Student: The target is a helix-turn-helix domain-containing protein from Bacillus, possibly just one domain of it: MRIALKKDSVLKEMELRGWSNYDLAKRMEVSPPTVYRVFNGDRQPGNSFIAQLLKAFNSQDFCKFFIFVDVLPKGNGEEVYHESIISSE

The starting binder is a nanobody: EVQLVESGGGLVQPGGSLRLSCVGSGRISSITSRGWYRQAPGQEPEFLARIFSEGDTLYADSVKGRFTISRDLAKSTVYLQMDYLKPEDTAVYYCNAKNFPGDRQAWGQGTQVTVSS

Backbone model:
Amino acid sequence: MRIALKKDSVLKEMELRGWSNYDLAKRMEVSPPTVYRVFNGDRQPGNSFIAQLLKAFNSQDFCKFFIFVDVLPKGNGEEVYHESIISSE
Amino acid sequence: EVQLVESGGGLVQPGGSLRLSCVGSGRISSITSRGWYRQAPGQEPEFLARIFSEGDTLYADSVKGRFTISRDLAKSTVYLQMDYLKPEDTAVYYCNAKNFPGDRQAWGQGTQVTVSS
Repeated sequence: MRIALKKDSVLKEMELRGWSNYDLAKRMEVSPPTVYRVFNGDRQPGNSFIAQLLKAFNSQDFCKFFIFVDVLPKGNGEEVYHESIISSE
Repeated sequence: EVQLVESGGGLVQPGGSLRLSCVGSGRISSITSRGWYRQAPGQEPEFLARIFSEGDTLYADSVKGRFTISRDLAKSTVYLQMDYLKPEDTAVYYCNAKNFPGDRQAWGQGTQVTVSS
């Protein structure tokens, strides 16, 4: 089981605050490439990334920005991710 | 290069409705969101609504409940349904497209909406 970023939720929050990608990276104290790689799915969000994103938005709502996904192997040995929806209220 | 063309503006009476369209062309695969702004003479541009790549939406408080943003991905078109129009909604309406996030923007030429009795 892995964690994925809810891209639209992050973009929406950045829009509300008028933040560029550099503003987000600065407030998270990470490099802009780190933000891009997680956003594009090239890197999984680690524990520190999750904590830094929530801190940057001053939020304790993990489910607003992240979702759990199942990992299934492809027939050729590559991994395939499927969305697992965890509702929060 | 992304090109945006608005249409659907016009004259409408208070309480009426209009639907604006924004057709996109060019390098649209990198677009992460599309939105609508308006500007009345002598005023600063005002954000109205935005739809993001996975379908989530955001609205300005001033139009929430009256305006609805939607899209047709097959036609590369974004719509703004405007209901219960008021004289203060009179402005030039612009559509916008953003590449991730906020680094590059494309703007349409604008379409005039006039709400007058």

Where do they meet?

Tutor: All structures and binding effects here are computed, not measured. Numbering runs sequentially along each chain, with no antibody scheme.

The nanobody's CDR2 loop lies along a target helix. Binder residues 53 to 56 form backbone hydrogen bonds to target D8, and binder D56 makes a salt bridge with target K12. Binder F52 and L58 lie against the helix, while binder R50 and K98 pair with target E15. From CDR3, F100 reaches target L11, N21, V35 and F39.

Student: Each candidate is compared with the working design, the best so far. What does D103→G in the binder's CDR3 do?

Tutor: It ranks about the same and is not kept. D103 only grazes target N21 and Y22, and glycine has no lasting contact. Binder P101 gains contacts with target L11 and N21 while binder F100 leaves that leucine, changes that may offset each other.

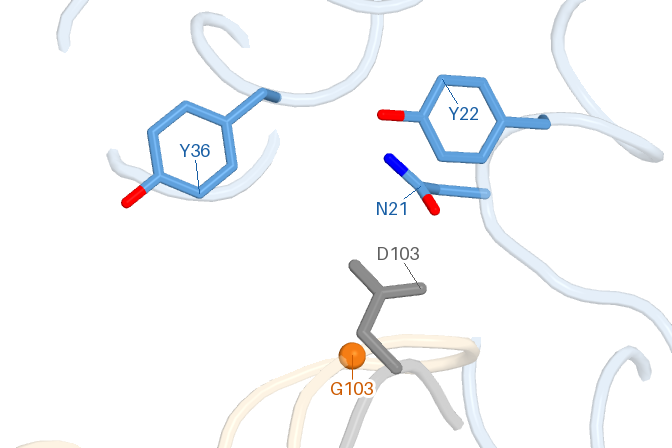
D103→G near target N21, Y22 and Y36, with the old side chain gray, the new orange and target residues blue. Only one of the repeated predictions is pictured each time, with dashes for its possible hydrogen bonds; the discussion ignores those that don't recur across predictions.

Student: And D103→E?

Tutor: The ranking is again essentially unchanged, so D103 stays. The longer acid reaches target S20, with no evident benefit.

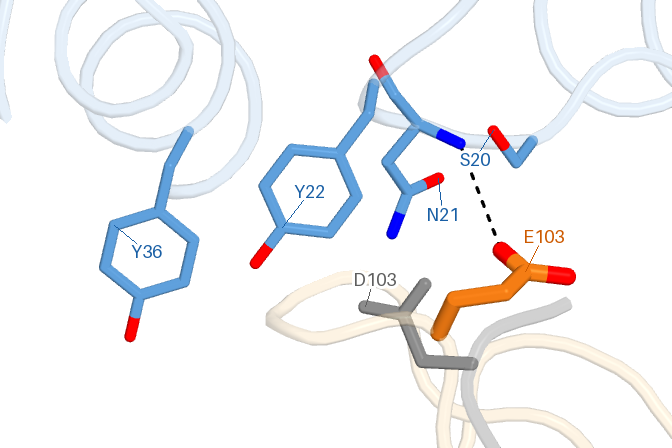
D103→E with target S20, N21, Y22 and Y36.

Student: What about S53→V in CDR2?

Tutor: The calculation favors it, and it becomes the working design. Valine gives up serine's side-chain hydrogen bond to target D8, keeps the backbone one, and rests against target K7, whose long hydrocarbon stem may suit it. The pose also shifts: binder T32 meets target L11, binder F52 meets target E15, and binder E54 hydrogen-bonds to the backbone of target K7.

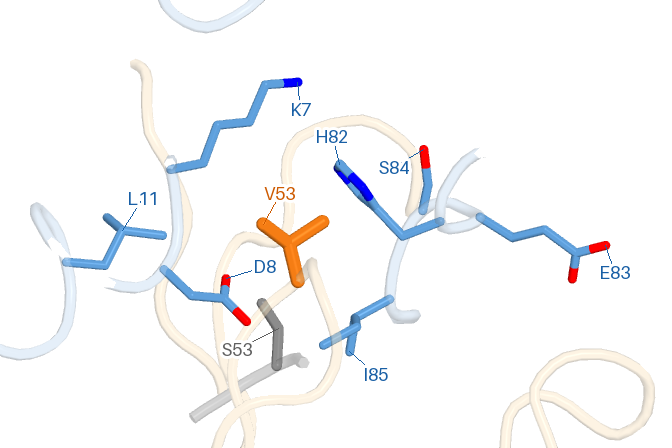
S53→V with target K7, D8 and L11.

Student: How does T32→D in CDR1 fare?

Tutor: It ranks worse. Threonine's contact with target L11 gives way to aspartate against target F39, probably a poor neighbor for a charge. The binder moves, gaining a hydrogen bond from its framework Y37 to target E15 but losing the new CDR2 contacts.

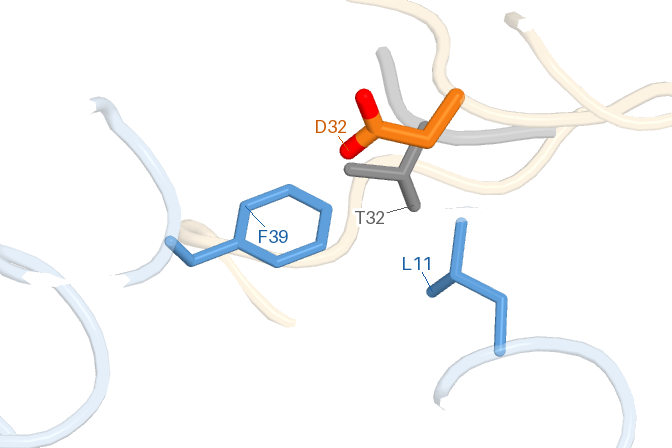
T32→D beside target L11 and F39.

Student: And E54→I in CDR2?

Tutor: This candidate is predicted to bind far worse. Although glutamate sits near the like charge of target D8, it hydrogen-bonds to the backbone of target K7 and D8. An isoleucine side chain cannot, which may be why no reliable binding arrangement emerges.

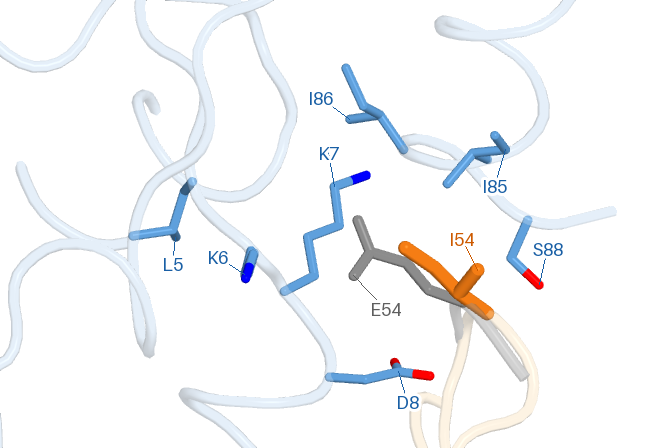
E54→I with target residues including K6, K7 and D8.

Student: What happens with R34→M in CDR1?

Tutor: It comes out about level and is not adopted. Arginine has no persistent target contact. Methionine touches I85 and I86 near the target's C terminus, so an added contact need not bring an advantage.

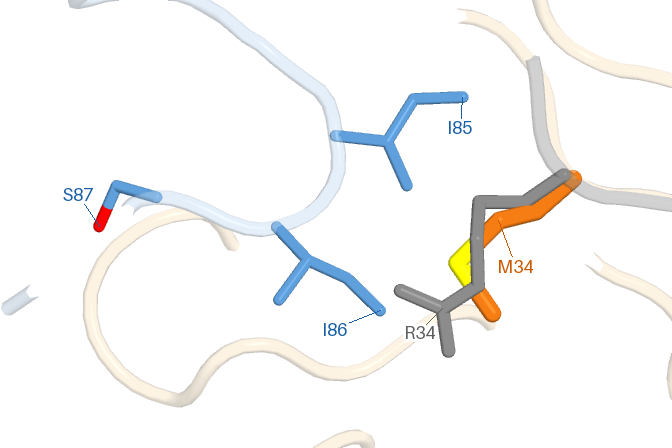
R34→M near target I85, I86 and S87.

Student: What of V53→D in CDR2?

Tutor: The calculation strongly disfavors it and cannot place the binder with confidence. Valine lies against target K7, and an acid might seem a good partner for lysine. But target D8 and binder E54 are also close, so crowding of negative charge is a plausible cause.

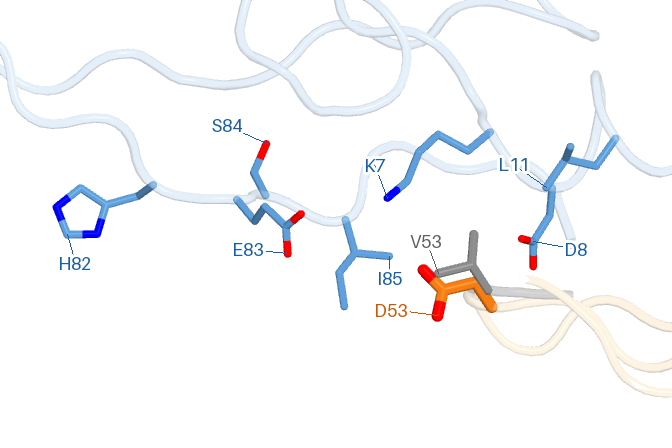
V53→D with target K7, D8 and L11.

Student: And next door, E54→A?

Tutor: It is inferior by the score. Alanine still touches target D8 and bonds to it through its own backbone, but glutamate's bonds to the target backbone disappear. The shifted pose adds hydrogen bonds to target E15 and N21, yet separates binder T32 from target L11 and binder V53 from target K7. Both substitutions at 54 suggest that the polar side chain helps seat the loop.

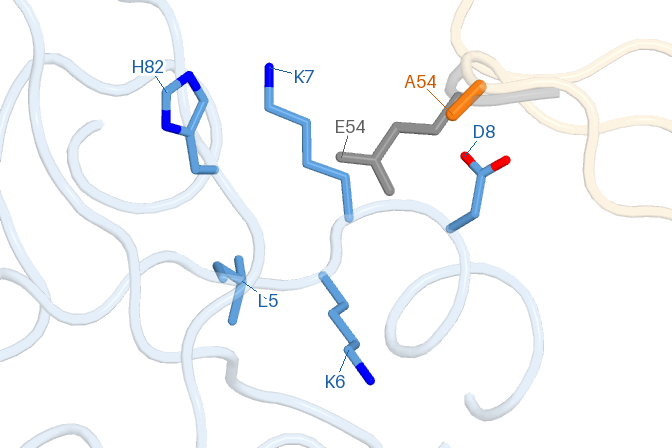
E54→A with target K6, K7 and D8.

Student: How about P101→Q in CDR3?

Tutor: It ranks better and joins V53 in the working design. Proline only brushes target Y36, whereas glutamine settles against it. That fuller contact may outweigh the hydrogen bond from binder D103 to the backbone of target N21, which is lost as the pose adjusts.

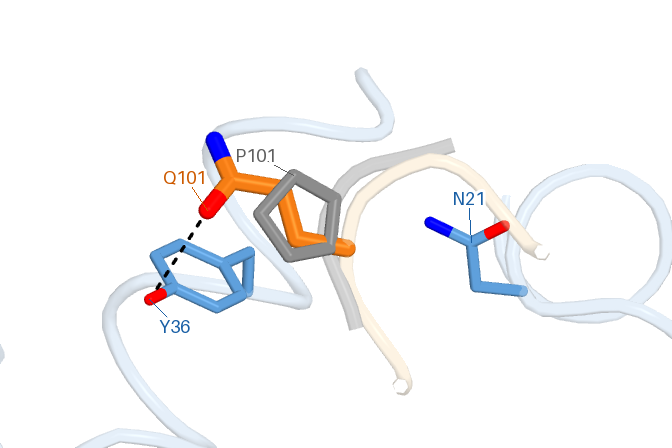
P101→Q beside target N21 and Y36.

Student: What does K98→E do in that loop?

Tutor: Predicted binding is far worse, with no dependable pose. Lysine forms a salt bridge with target E15, and reversing its charge presumably turns attraction into repulsion.

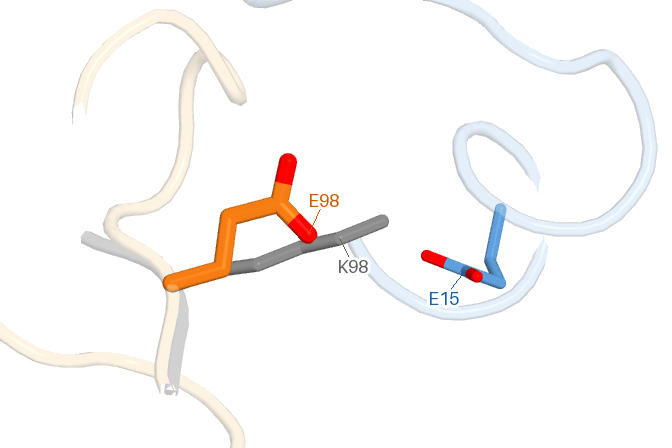
K98→E laid onto the earlier pose, beside target E15.

Student: And S30→T in CDR1?

Tutor: The calculation has no real preference, so serine remains. Neither residue engages the target consistently.

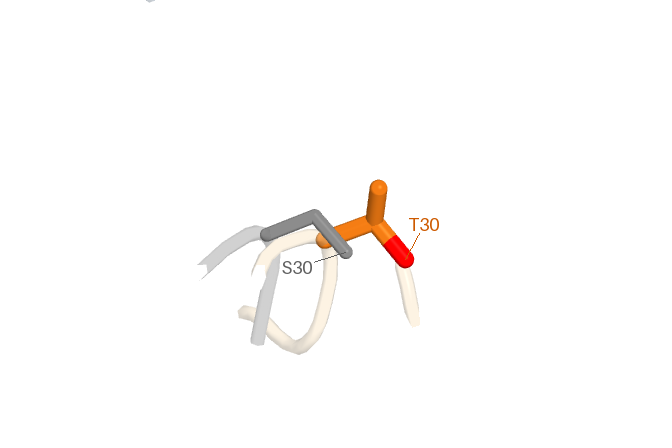
S30→T, with no target residue close enough to draw.

Student: What about F100→L in CDR3?

Tutor: It ranks far worse, and the binder's placement becomes uncertain. In this working design, phenylalanine spans target L11, M14, N21, V35, Y36 and F39. With the loop as it stands, the smaller leucine may be unable to fill that largely hydrophobic patch.

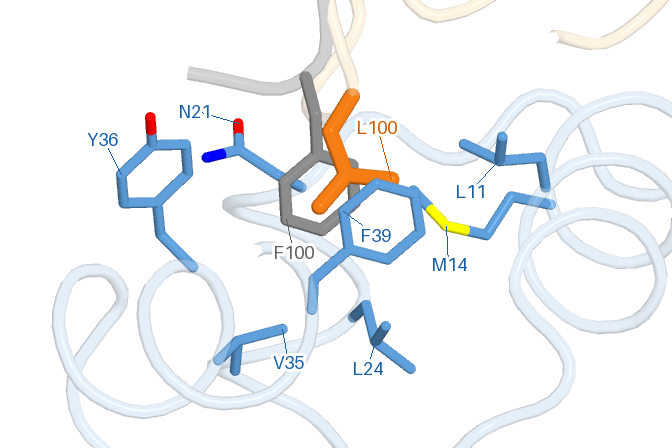
F100→L laid onto the earlier pose, among target L11, M14, Y36 and F39.

Student: And S29→D in CDR1?

Tutor: There is little difference by the score, and it is set aside. Neither serine nor aspartate holds a contact with the target.

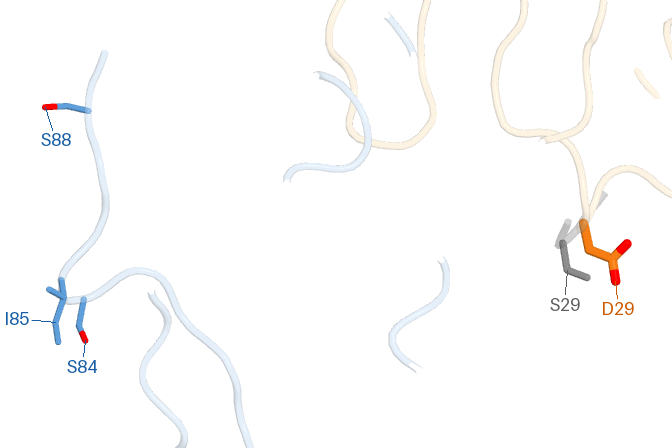
S29→D near target S84, I85 and S88.

Student: How does L58→Y in CDR2 compare?

Tutor: It is heavily disfavored by the calculation. Leucine fits against target K12, E15 and L16. Tyrosine may be too bulky for that stretch of helix, though without a trustworthy pose this remains an inference.

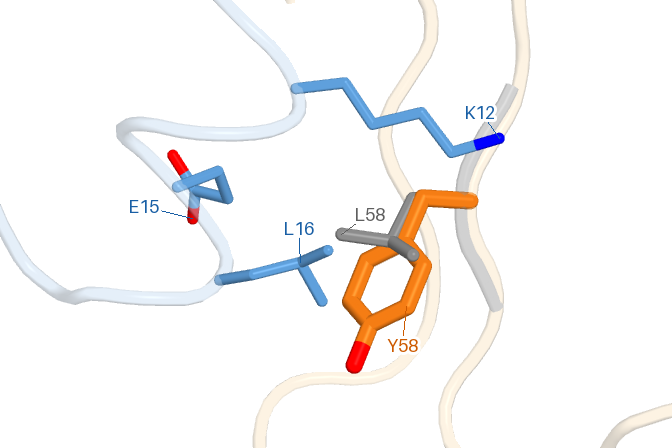
L58→Y laid onto the earlier pose, with target K12, E15 and L16.

Student: What about I28→A in CDR1?

Tutor: That candidate ranks worse. Neither residue keeps in touch with the target, so the contacts do not explain it.

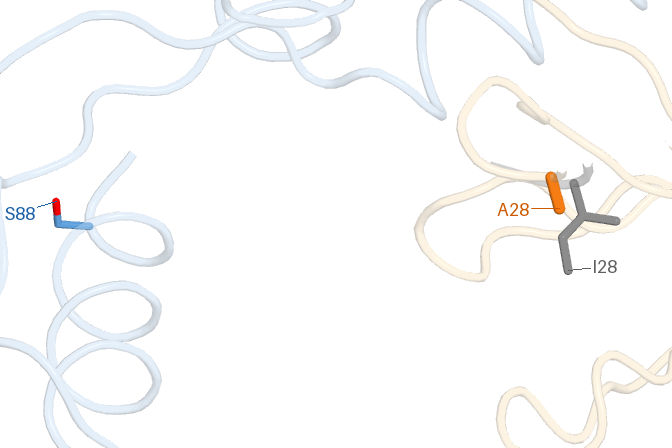
I28→A near target S88.

Student: And D56→V in CDR2?

Tutor: It is far inferior by the score, with no convincing complex. Aspartate lies against target D8, bonds to it through the backbone, and pairs with target K12. Valine cannot supply that salt bridge, and its branching might also disturb the loop.

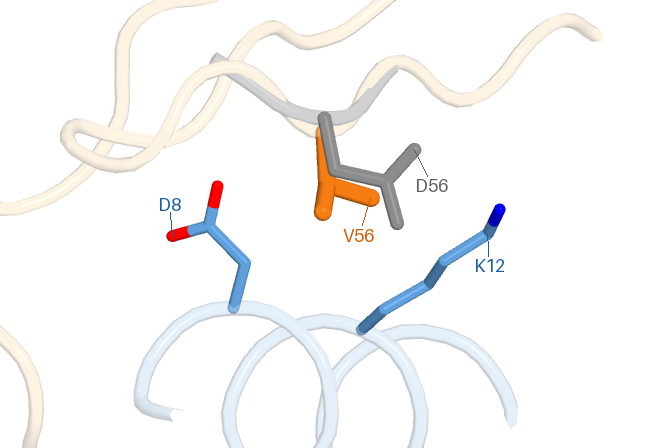
D56→V laid onto the earlier pose, with target D8 and K12.

Student: What about D56→N?

Tutor: This too is predicted to bind far worse and finds no clear pose. Asparagine keeps roughly aspartate's shape without its charge, so the two substitutions together point to the salt bridge with target K12.

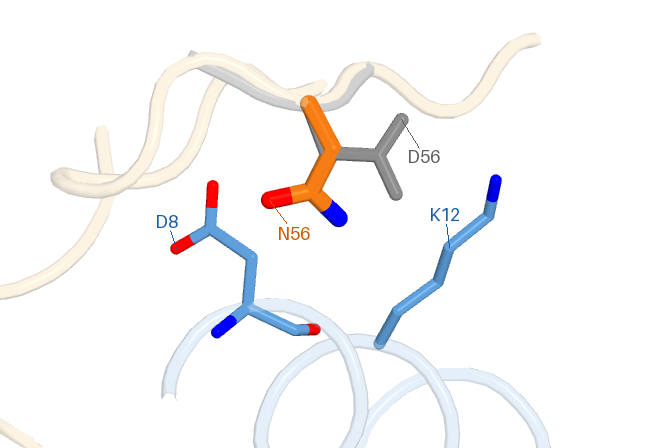
D56→N laid onto the earlier pose, with target D8 and K12.

Student: What comes of G102→P in CDR3?

Tutor: It is superior by the score and enters the working design. Glycine just skims target N21, and proline has no stable contact of its own, but neighboring binder Q101 gains a hydrogen bond to that asparagine. Proline restricts the backbone and may hold the loop in a useful shape.

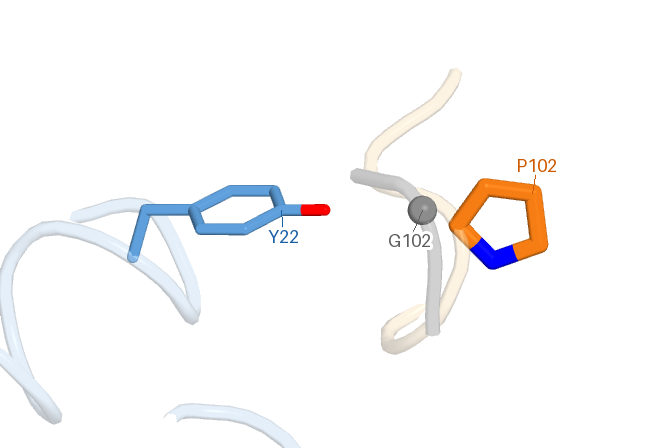
G102→P near target Y22.

Student: And F100→L on this working design?

Tutor: Here it ranks better and is kept. Leucine retains contact with target M14, N21, Y36 and F39, giving up target L11 and V35 and a backbone hydrogen bond to target N21. Those losses do not explain the gain. However, binder P102 is the only difference from the earlier F100→L candidate, so it may shape the loop in a way that lets leucine fit.

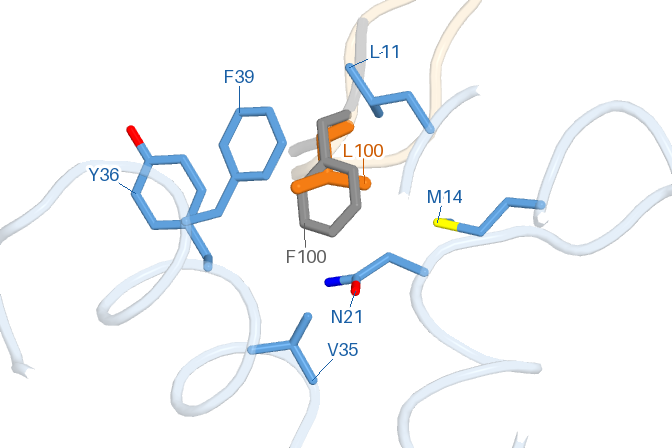
F100→L among target L11, M14, N21, V35, Y36 and F39.

Student: Which design is best overall?

Tutor: The one carrying S53→V, F100→L, P101→Q and G102→P. It ranks far better than the start, and its interface is predicted with confidence: EVQLVESGGGLVQPGGSLRLSCVGSGRISSITSRGWYRQAPGQEPEFLARIFVEGDTLYADSVKGRFTISRDLAKSTVYLQMDYLKPEDTAVYYCNAKNLQPDRQAWGQGTQVTVSS

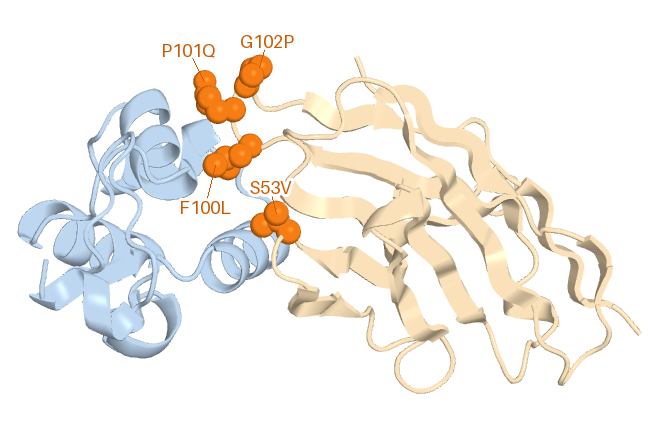
The final complex, with the target pale blue, the binder pale orange and side chains that differ from the start as orange spheres.

Student: So what does this target want from a binder?

Tutor: The predictions favor complementary charges along its helix: binder D56 for target K12, and binder K98 for target E15. They also favor a small hydrophobic valine at binder position 53, a hydrogen-bonding glutamate at 54, and leucine at 58. Binder R50 and F52 contact the helix too, though no substitution tests them.

In CDR3, they favor glutamine at 101 against target N21 and Y36, proline at 102, and a hydrophobic residue at 100 for the patch around target M14 and F39. Leucine is favored there only with the proline present.

The substitutions at binder 29, 30, 34 and 103 matter little. The predictions argue against aspartate at 32 or 53, nonpolar residues at 54, losing the charge at 56, reversing it at 98, tyrosine at 58, and trimming 28 to alanine.